Variants of a nanobody designed against a YlbF family regulator

The target was a YlbF family regulator from Gemmatimonadota.

Target sequence: MLEDKANELGRLIGQSPEYQGLKRTSDALNDDREAVALLQRMEKLRGEAQQLIQRGENPTEEMEKQLDELLEKIQQQSVYQRAVAAQENFDKLMLRVNQWIMDGMKKGAASPIITLS

Starting nanobody (VHH) sequence, numbered sequentially: QVQLVESGGGLVQAGGSLRLSCAASGFTIYSYTMGWYRQAPGKQRELVAAIFLRGSTIYADFVEGRFTISRGNAKNTVYLQMNSLSVEDTAVYYCATIRGFISFDYQDYWGQGTQVTVSS

Modelled complex:
Amino acid sequence: MLEDKANELGRLIGQSPEYQGLKRTSDALNDDREAVALLQRMEKLRGEAQQLIQRGENPTEEMEKQLDELLEKIQQQSVYQRAVAAQENFDKLMLRVNQWIMDGMKKGAASPIITLS
Amino acid sequence: QVQLVESGGGLVQAGGSLRLSCAASGFTIYSYTMGWYRQAPGKQRELVAAIFLRGSTIYADFVEGRFTISRGNAKNTVYLQMNSLSVEDTAVYYCATIRGFISFDYQDYWGQGTQVTVSS
Repeated sequence: MLEDKANELGRLIGQSPEYQGLKRTSDALNDDREAVALLQRMEKLRGEAQQLIQRGENPTEEMEKQLDELLEKIQQQSVYQRAVAAQENFDKLMLRVNQWIMDGMKKGAASPIITLS
Repeated sequence: QVQLVESGGGLVQAGGSLRLSCAASGFTIYSYTMGWYRQAPGKQRELVAAIFLRGSTIYADFVEGRFTISRGNAKNTVYLQMNSLSVEDTAVYYCATIRGFISFDYQDYWGQGTQVTVSS
């Protein structure tokens, strides 16, 4: 019963334009060698910055400049722009879905708790 | 490796203001949808506000224009400015990354929370 309803919801989400767009644009982003290279460089530099933060230090001014430059470059890529937009659309859908589930849980939890003693 | 650390909570009089901060490490906040949640004793955790990858924002209905989510990219920090606080805003406030059900990152990251207490 609960499993069947959850699977049905999952199927509806999978058929949504938001999910289809996210899947399509993620595939296109991962196939773009320039975009992947920029993202990998950003991820490596973020890892280095995080090591400094864990030691109680700040990222250097040069690291911040490099991250800003990489961000500017990736933001100019149309494949990245489309992927980010699709991710945002999907995130908005899922926040609505989560709210609907939470509202349903509140209605289900409105019954008094019956203690057997 | 990913870490979220909230600060700025505390005790405040009704009608007062607080600014919560969430410092992120291990990722850049503009690569994630970020959110603030709250949980009062005996209640479900609920979304307060979210800021999306391109900077658009949403707010729960109960916020009624009193709170503003923002981010400071240079400090890699998400903020929640809370004005006109009432006793009903008393809760632990959490910063989190937001991924939907289909997020390929199955580890949603959460901070430890910061207590906000509003006295009448």

All structures and changes in binding described here were computed, and none was measured.

1. R54W was predicted to impair binding relative to the starting nanobody, the first template. Arg54, in CDR2, had rested against target Val84, Ala85 and Glu88, forming a salt bridge and a backbone hydrogen bond with Glu88. The mutant could not be placed reliably on the target. A bulky indole may be a poor fit beside this acidic residue, and Arg54 was retained.

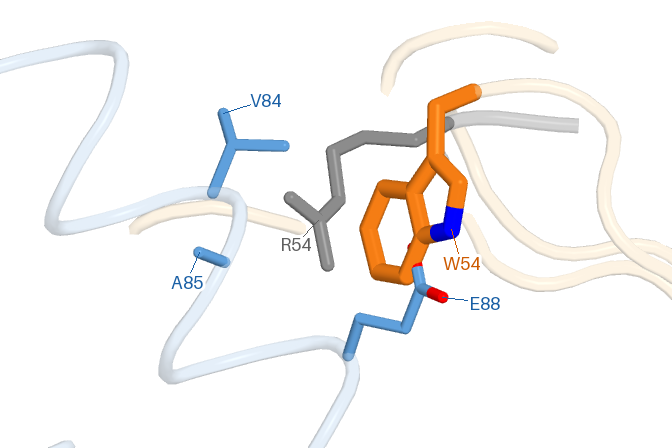
R54W laid onto the template's pose, with the old side chain in gray, the new one in orange and target Val84, Ala85 and Glu88 in blue. In every panel, a dashed line is a polar contact in that particular model; a bond that most other predictions lack is treated as absent in the text.

2. In the model, I102L left the binder far better at binding the target. Ile102, in CDR3, had lain against target Tyr19, whereas Leu102 met Ser26 and Leu29 and made a backbone hydrogen bond to Gln87. Binder Arg99 gained contact with target Phe90 and a salt bridge to Asp91, and binder Gly26 a backbone hydrogen bond to target Arg46. Moving the side-chain branch away from the backbone probably let the loop settle differently against the helices. This mutant became the template.

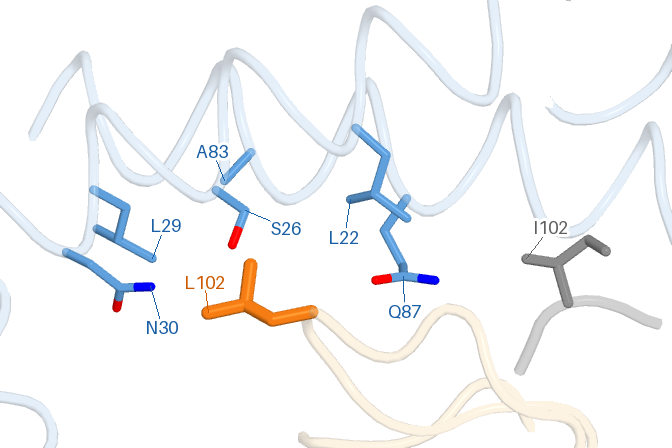
I102L, with the old binder laid onto the new pose, near target Ser26, Leu29 and Gln87.

3. F104L appeared to impair modelled binding. Phe104, in CDR3, had sat among target Tyr19, Leu22, Lys23 and Phe90, but leucine kept no stable contact. Binder Leu47 reached target Leu95, while the hydrogen bond from binder Gly26 was lost. The smaller aliphatic group presumably could not fill a site lined partly by aromatic rings.

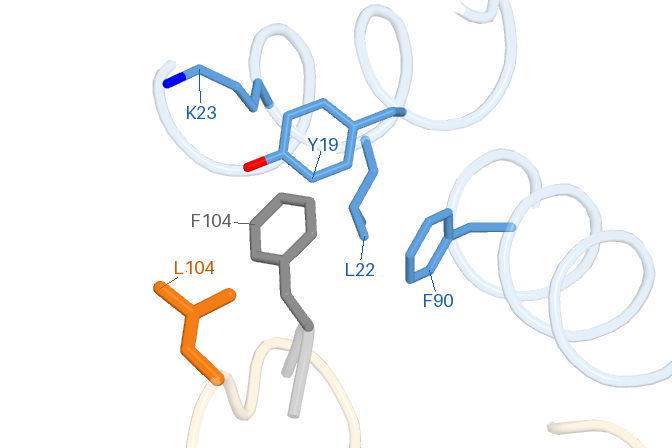
F104L beside target Tyr19, Leu22, Lys23 and Phe90.

4. With L102F, binding was expected to fall far below that of the template. Phe102 lay against target Tyr19, as isoleucine had, giving up leucine's contacts with Ser26, Leu29 and Gln87. Binder Arg99 lost its salt bridge, and new framework contacts arose with target Ile53 and Glu64. Since all three residues tried here were hydrophobic, the preference for leucine probably reflected shape.

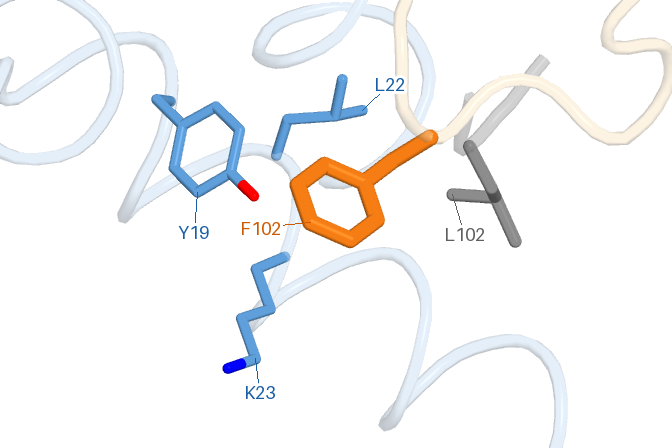
L102F, with the old binder laid onto the new pose, near target Tyr19, Leu22 and Lys23.

5. F104Q probably impaired binding, according to the prediction. Glutamine held none of the ring's contacts with target Tyr19, Leu22, Lys23 and Phe90. Binder Gly100 gained a backbone hydrogen bond to target Gln87, but binder Arg99 lost its salt bridge and its contact with target Met94. A flexible polar amide seemed ill suited to this largely nonpolar patch.

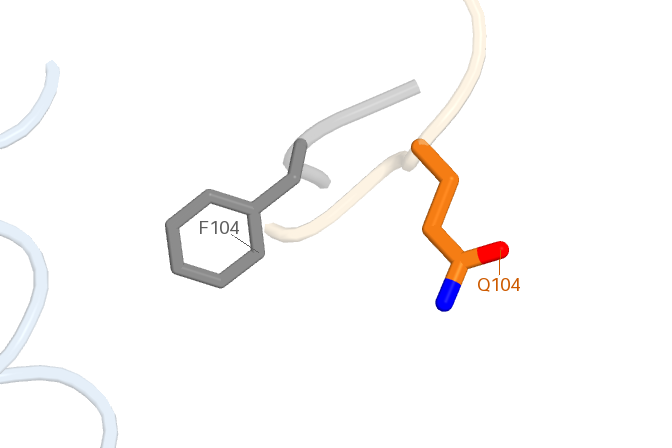
F104Q, with the old binder laid onto the new pose and no target residue near enough to draw.

6. In the model, F104Y left the binder far worse at binding the target. No dependable complex was obtained, so the tyrosine's contacts were unknown. Because the change added only a hydroxyl, the site formed by target Tyr19, Leu22, Lys23 and Phe90 may lack room, or a hydrogen-bond partner, at the tip of the ring.

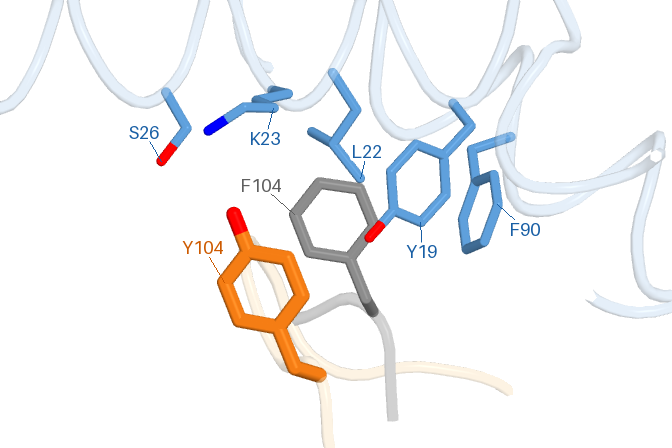
F104Y laid onto the template's pose, beside target Tyr19, Leu22, Lys23, Ser26 and Phe90.

7. F101Y appeared to weaken predicted binding. Phe101, in CDR3, had nestled among target Leu29, Tyr80, Ala83 and Val84, of which tyrosine kept only Tyr80. Neighbouring binder Leu102 lost its hold on target Ser26 and Gln87, although binder Arg54 engaged target Glu88 more fully. The hydroxyl was probably hard to bury in this hydrophobic site and disturbed the loop.

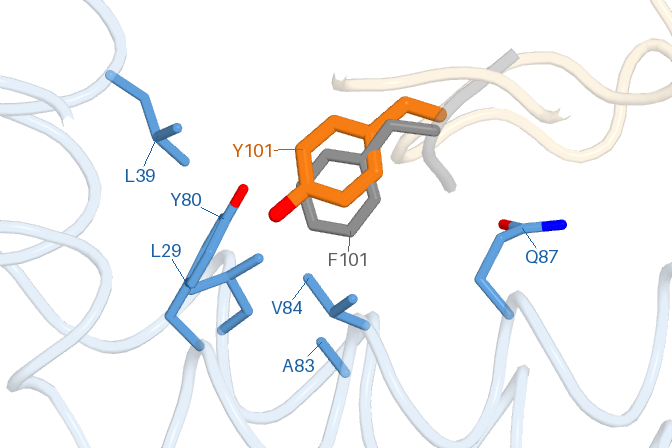
F101Y among target Leu29, Leu39, Tyr80, Ala83, Val84 and Gln87.

8. With G100R, binding was expected to increase relative to the template. Both glycine and arginine at this CDR3 position only grazed target Gln87, so direct contacts did not explain the gain. Elsewhere, binder Phe101 reached target Gln87 and binder Leu47 reached target Leu95, while binder Gly26 lost its hydrogen bond. Replacing a flexible glycine may have steadied the loop. The change was carried forward alongside I102L.

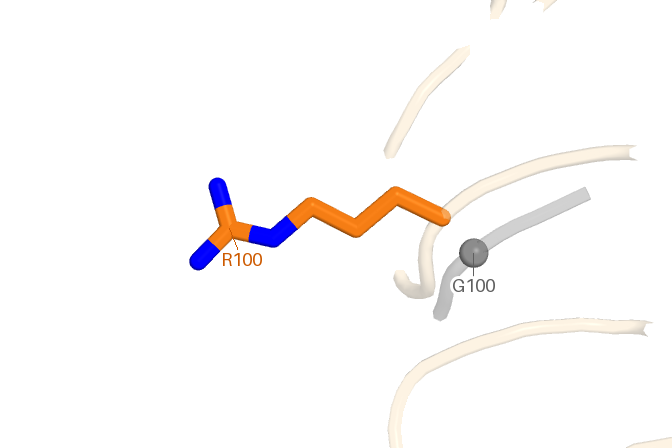
G100R, with no target residue near enough to draw.

9. R54S was predicted to make essentially no difference to binding. Serine replaced the salt bridge to target Glu88 with a hydrogen bond and gave up contact with Val84 and Ala85, while binder Leu53 parted from target Gln87. Taken with R54W, this suggested that a polar partner for Glu88 sufficed and that a positive charge was dispensable. The template kept Arg54.

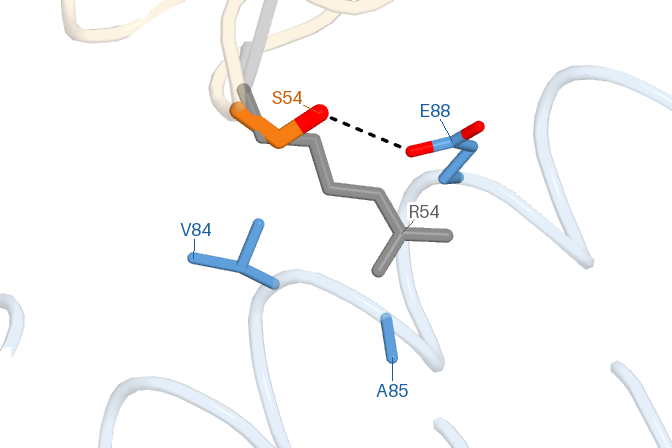
R54S beside target Val84, Ala85 and Glu88.

10. In the model, R99G left the binder better at binding the target. Arg99, in CDR3, had contacted target Phe90, Asp91 and Met94 and formed a salt bridge with Asp91, which glycine merely brushed. In exchange, binder Arg100 gained a backbone hydrogen bond to target Gln87, and binder Tyr106 reached target Met94. Removing the long side chain may have let its neighbours seat better, outweighing the lost ion pair. This mutant became the template.

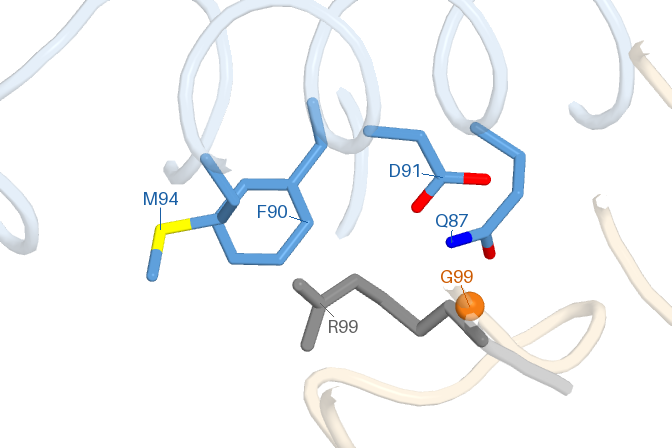
R99G beside target Gln87, Phe90, Asp91 and Met94.

11. T28S appeared to have no appreciable effect on computed binding. Thr28, in CDR1, had leaned on target Arg46, which serine scarcely reached, and binder Leu53 picked up a contact with target Val84. The packing supplied by the threonine methyl group therefore seemed to matter little. The change was not adopted.

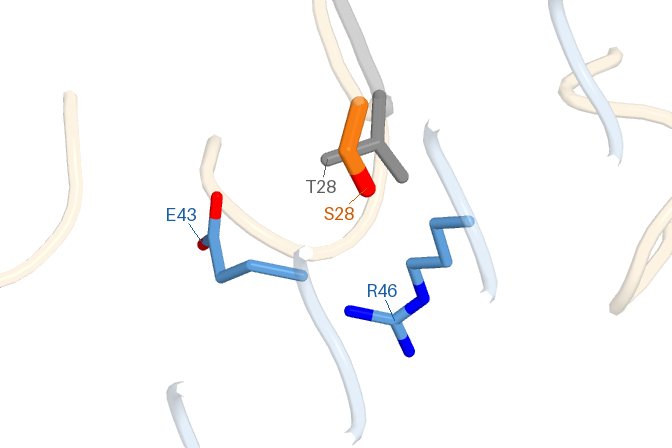
T28S beside target Glu43 and Arg46.

12. With F101V, binding was expected to drop sharply relative to the template. Valine lost the ring's contacts with target Leu29, Tyr80 and Ala83 and only skimmed Val84 and Gln87. Binder Arg100, Leu102 and Ser103 all lost their backbone hydrogen bonds to target Gln87. The short, branched side chain probably could not reach into the site, leaving the surrounding loop without an anchor.

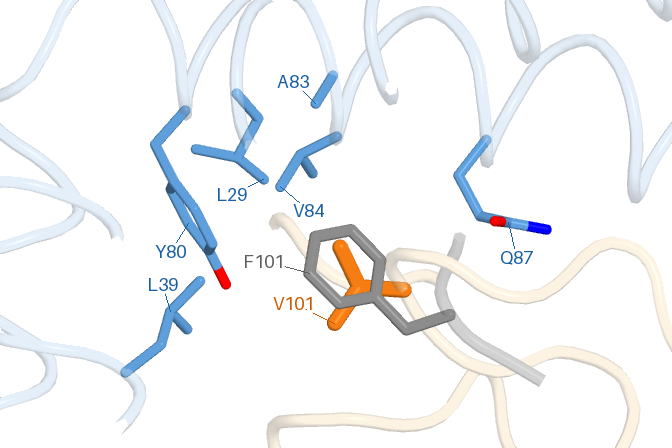
F101V among target Leu29, Leu39, Tyr80, Ala83, Val84 and Gln87.

13. F101M probably impaired binding, judging by the model. Methionine retained contact with target Tyr80 but not with Leu29, Ala83, Val84 or Gln87, although binder Leu53 now touched Val84. Hydrophobicity alone seemed insufficient, since a slender, flexible chain cannot present the broad face of a phenyl ring.

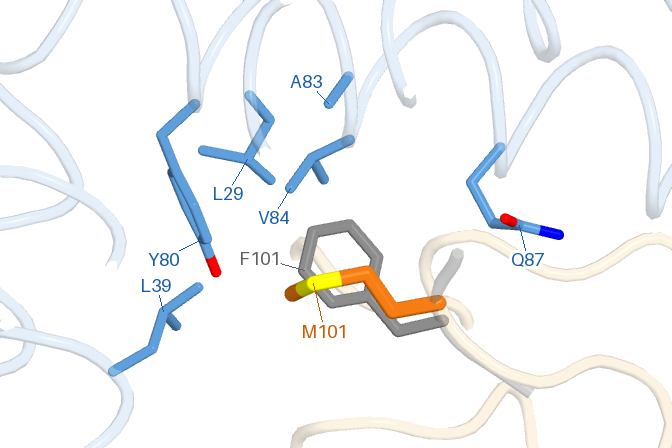
F101M among target Leu29, Leu39, Tyr80, Ala83, Val84 and Gln87.

14. In the model, F104K left the binder much worse at binding the target. Lysine made no lasting contact in place of those with target Tyr19, Leu22, Lys23 and Phe90, and binder Ser103 lost its backbone hydrogen bond to target Gln87. Burying a charge among nonpolar groups is costly, and the like charge of target Lys23 may have added to the penalty.

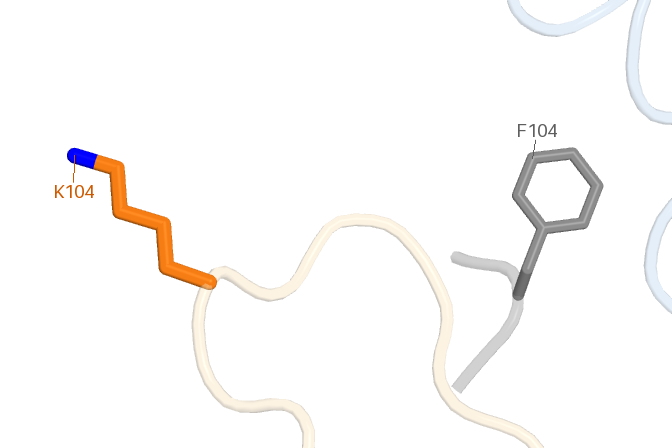
F104K, with the old binder laid onto the new pose and no target residue near enough to draw.

15. F101W appeared to impair predicted binding severely. Tryptophan still lay against target Leu29, Tyr80, Ala83 and Val84 and lost only the contact with Gln87, which hardly accounted for so large an effect. The bigger indole may have fitted only with strain in a site better matched to phenylalanine.

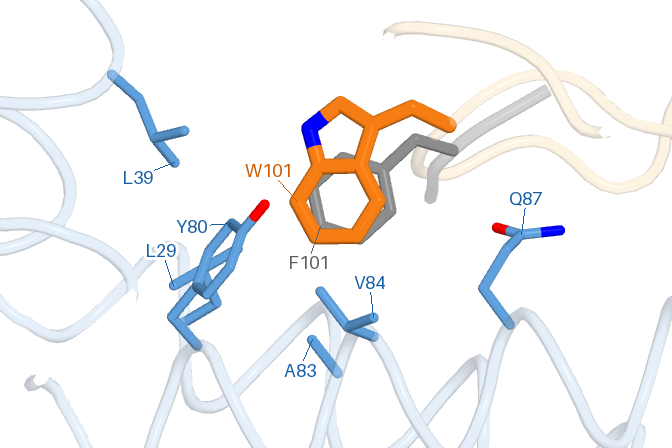
F101W among target Leu29, Leu39, Tyr80, Ala83, Val84 and Gln87.

16. With T28K, binding was expected to decrease relative to the template. Lysine rested on target Arg46 as threonine had, and binder Leu53 gained contact with target Val84, so no lost contact explained the result. Given that serine was tolerated, a plausible cause was the positive charge placed next to the target's arginine.

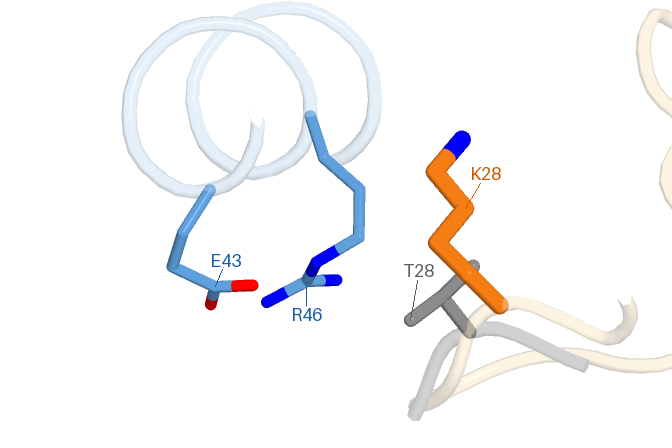
T28K beside target Glu43 and Arg46.

17. S103N was predicted to impair binding greatly. Ser103, in CDR3, had made a backbone hydrogen bond to target Gln87, whereas asparagine had no persistent contact. Binder Arg100 also lost its bond to Gln87, and binder Phe104 separated from target Phe90. A small side chain was probably needed here for the loop to adopt its bound shape.

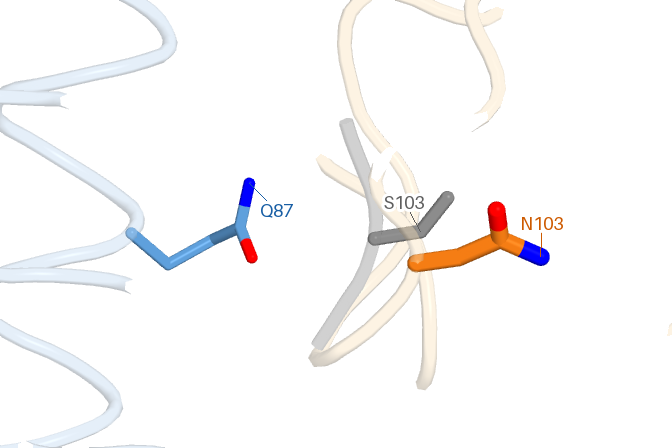
S103N beside target Gln87.

18. In the model, F52K left the binder far worse at binding the target. Phe52, in CDR2, had spanned target Glu88, Asp91, Lys92 and Leu95, but lysine found no stable partner. The binder shifted, making new contacts with target Glu64, Leu67 and Gln75, while its Thr33, Gln44 and Leu47 lost their interactions with target Asp91, Met102 and Leu95, respectively. Despite its acidic residues, the patch seemed to favor a ring that could cover Leu95 and the aliphatic parts of the charged side chains.

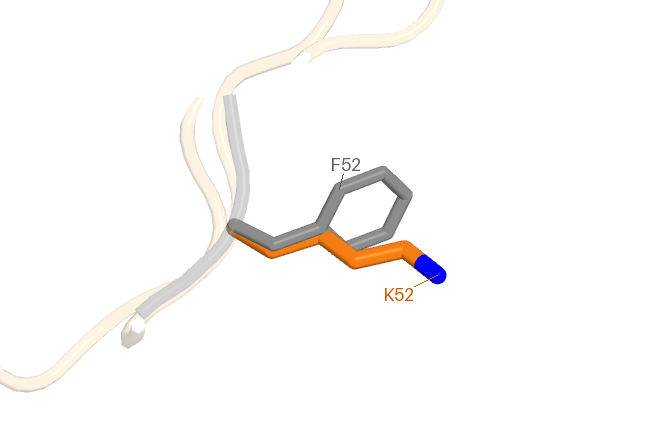
F52K, with the old binder laid onto the new pose and no target residue near enough to draw.

19. F52E appeared to weaken modelled binding severely. The ring's packing gave way to a carboxylate close to the like charge of target Glu88. Binder Ser56 lost its hydrogen bond to Glu88, and binder Ala74 made new contacts with target Arg46, Pro59 and Glu64. Repulsion may have contributed, but because both charges fared badly here, loss of the nonpolar ring was the likelier common cause.

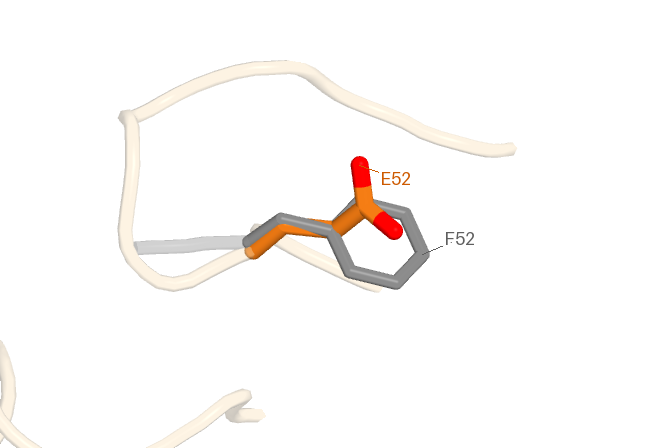
F52E, with the old binder laid onto the new pose and no target residue near enough to draw.

The best design overall combined R99G, G100R and I102L. It was predicted to bind far better than the starting nanobody, and its interface was modelled with confidence.

Final sequence: QVQLVESGGGLVQAGGSLRLSCAASGFTIYSYTMGWYRQAPGKQRELVAAIFLRGSTIYADFVEGRFTISRGNAKNTVYLQMNSLSVEDTAVYYCATIGRFLSFDYQDYWGQGTQVTVSS

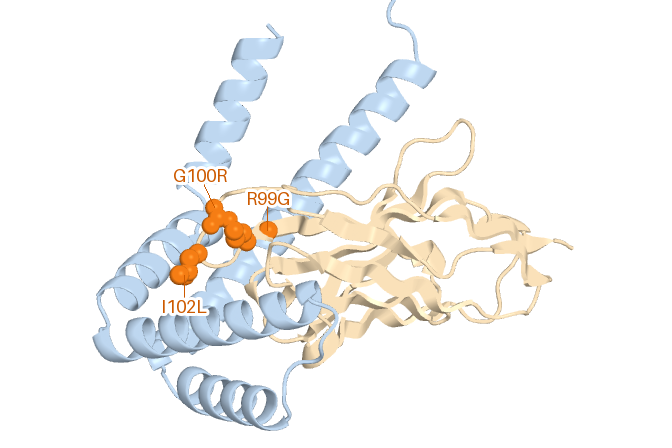
The final complex, with the target in pale blue, the binder in pale orange and the side chains that differ from the start as orange spheres.

Against this helical surface, the predictions favored a CDR3 with closely fitted hydrophobic side chains. Binder Phe101 lay against target Leu29, Tyr80, Ala83 and Val84, binder Leu102 against target Ser26 and Leu29, and binder Phe104 against target Tyr19, Leu22, Lys23 and Phe90. Backbone hydrogen bonds from binder positions 100, 102 and 103 tied this loop to target Gln87, and the preferred loop had glycine at 99, arginine at 100 and a small serine at 103. In CDR2, the predictions favored phenylalanine at 52, covering the target helix from Glu88 to Leu95, and a polar partner for Glu88, either arginine or serine, at 54. Binder Thr33 and Ser56 supplied hydrogen bonds to target Asp91 and Glu88, respectively, but were not varied. Position 28 accepted threonine or serine.

The predictions argued against a charge at binder position 52, tryptophan at 54, lysine at 28, isoleucine or phenylalanine at 102 and asparagine at 103. At 101 and 104 they favored phenylalanine over every replacement tried, even one as similar as tyrosine.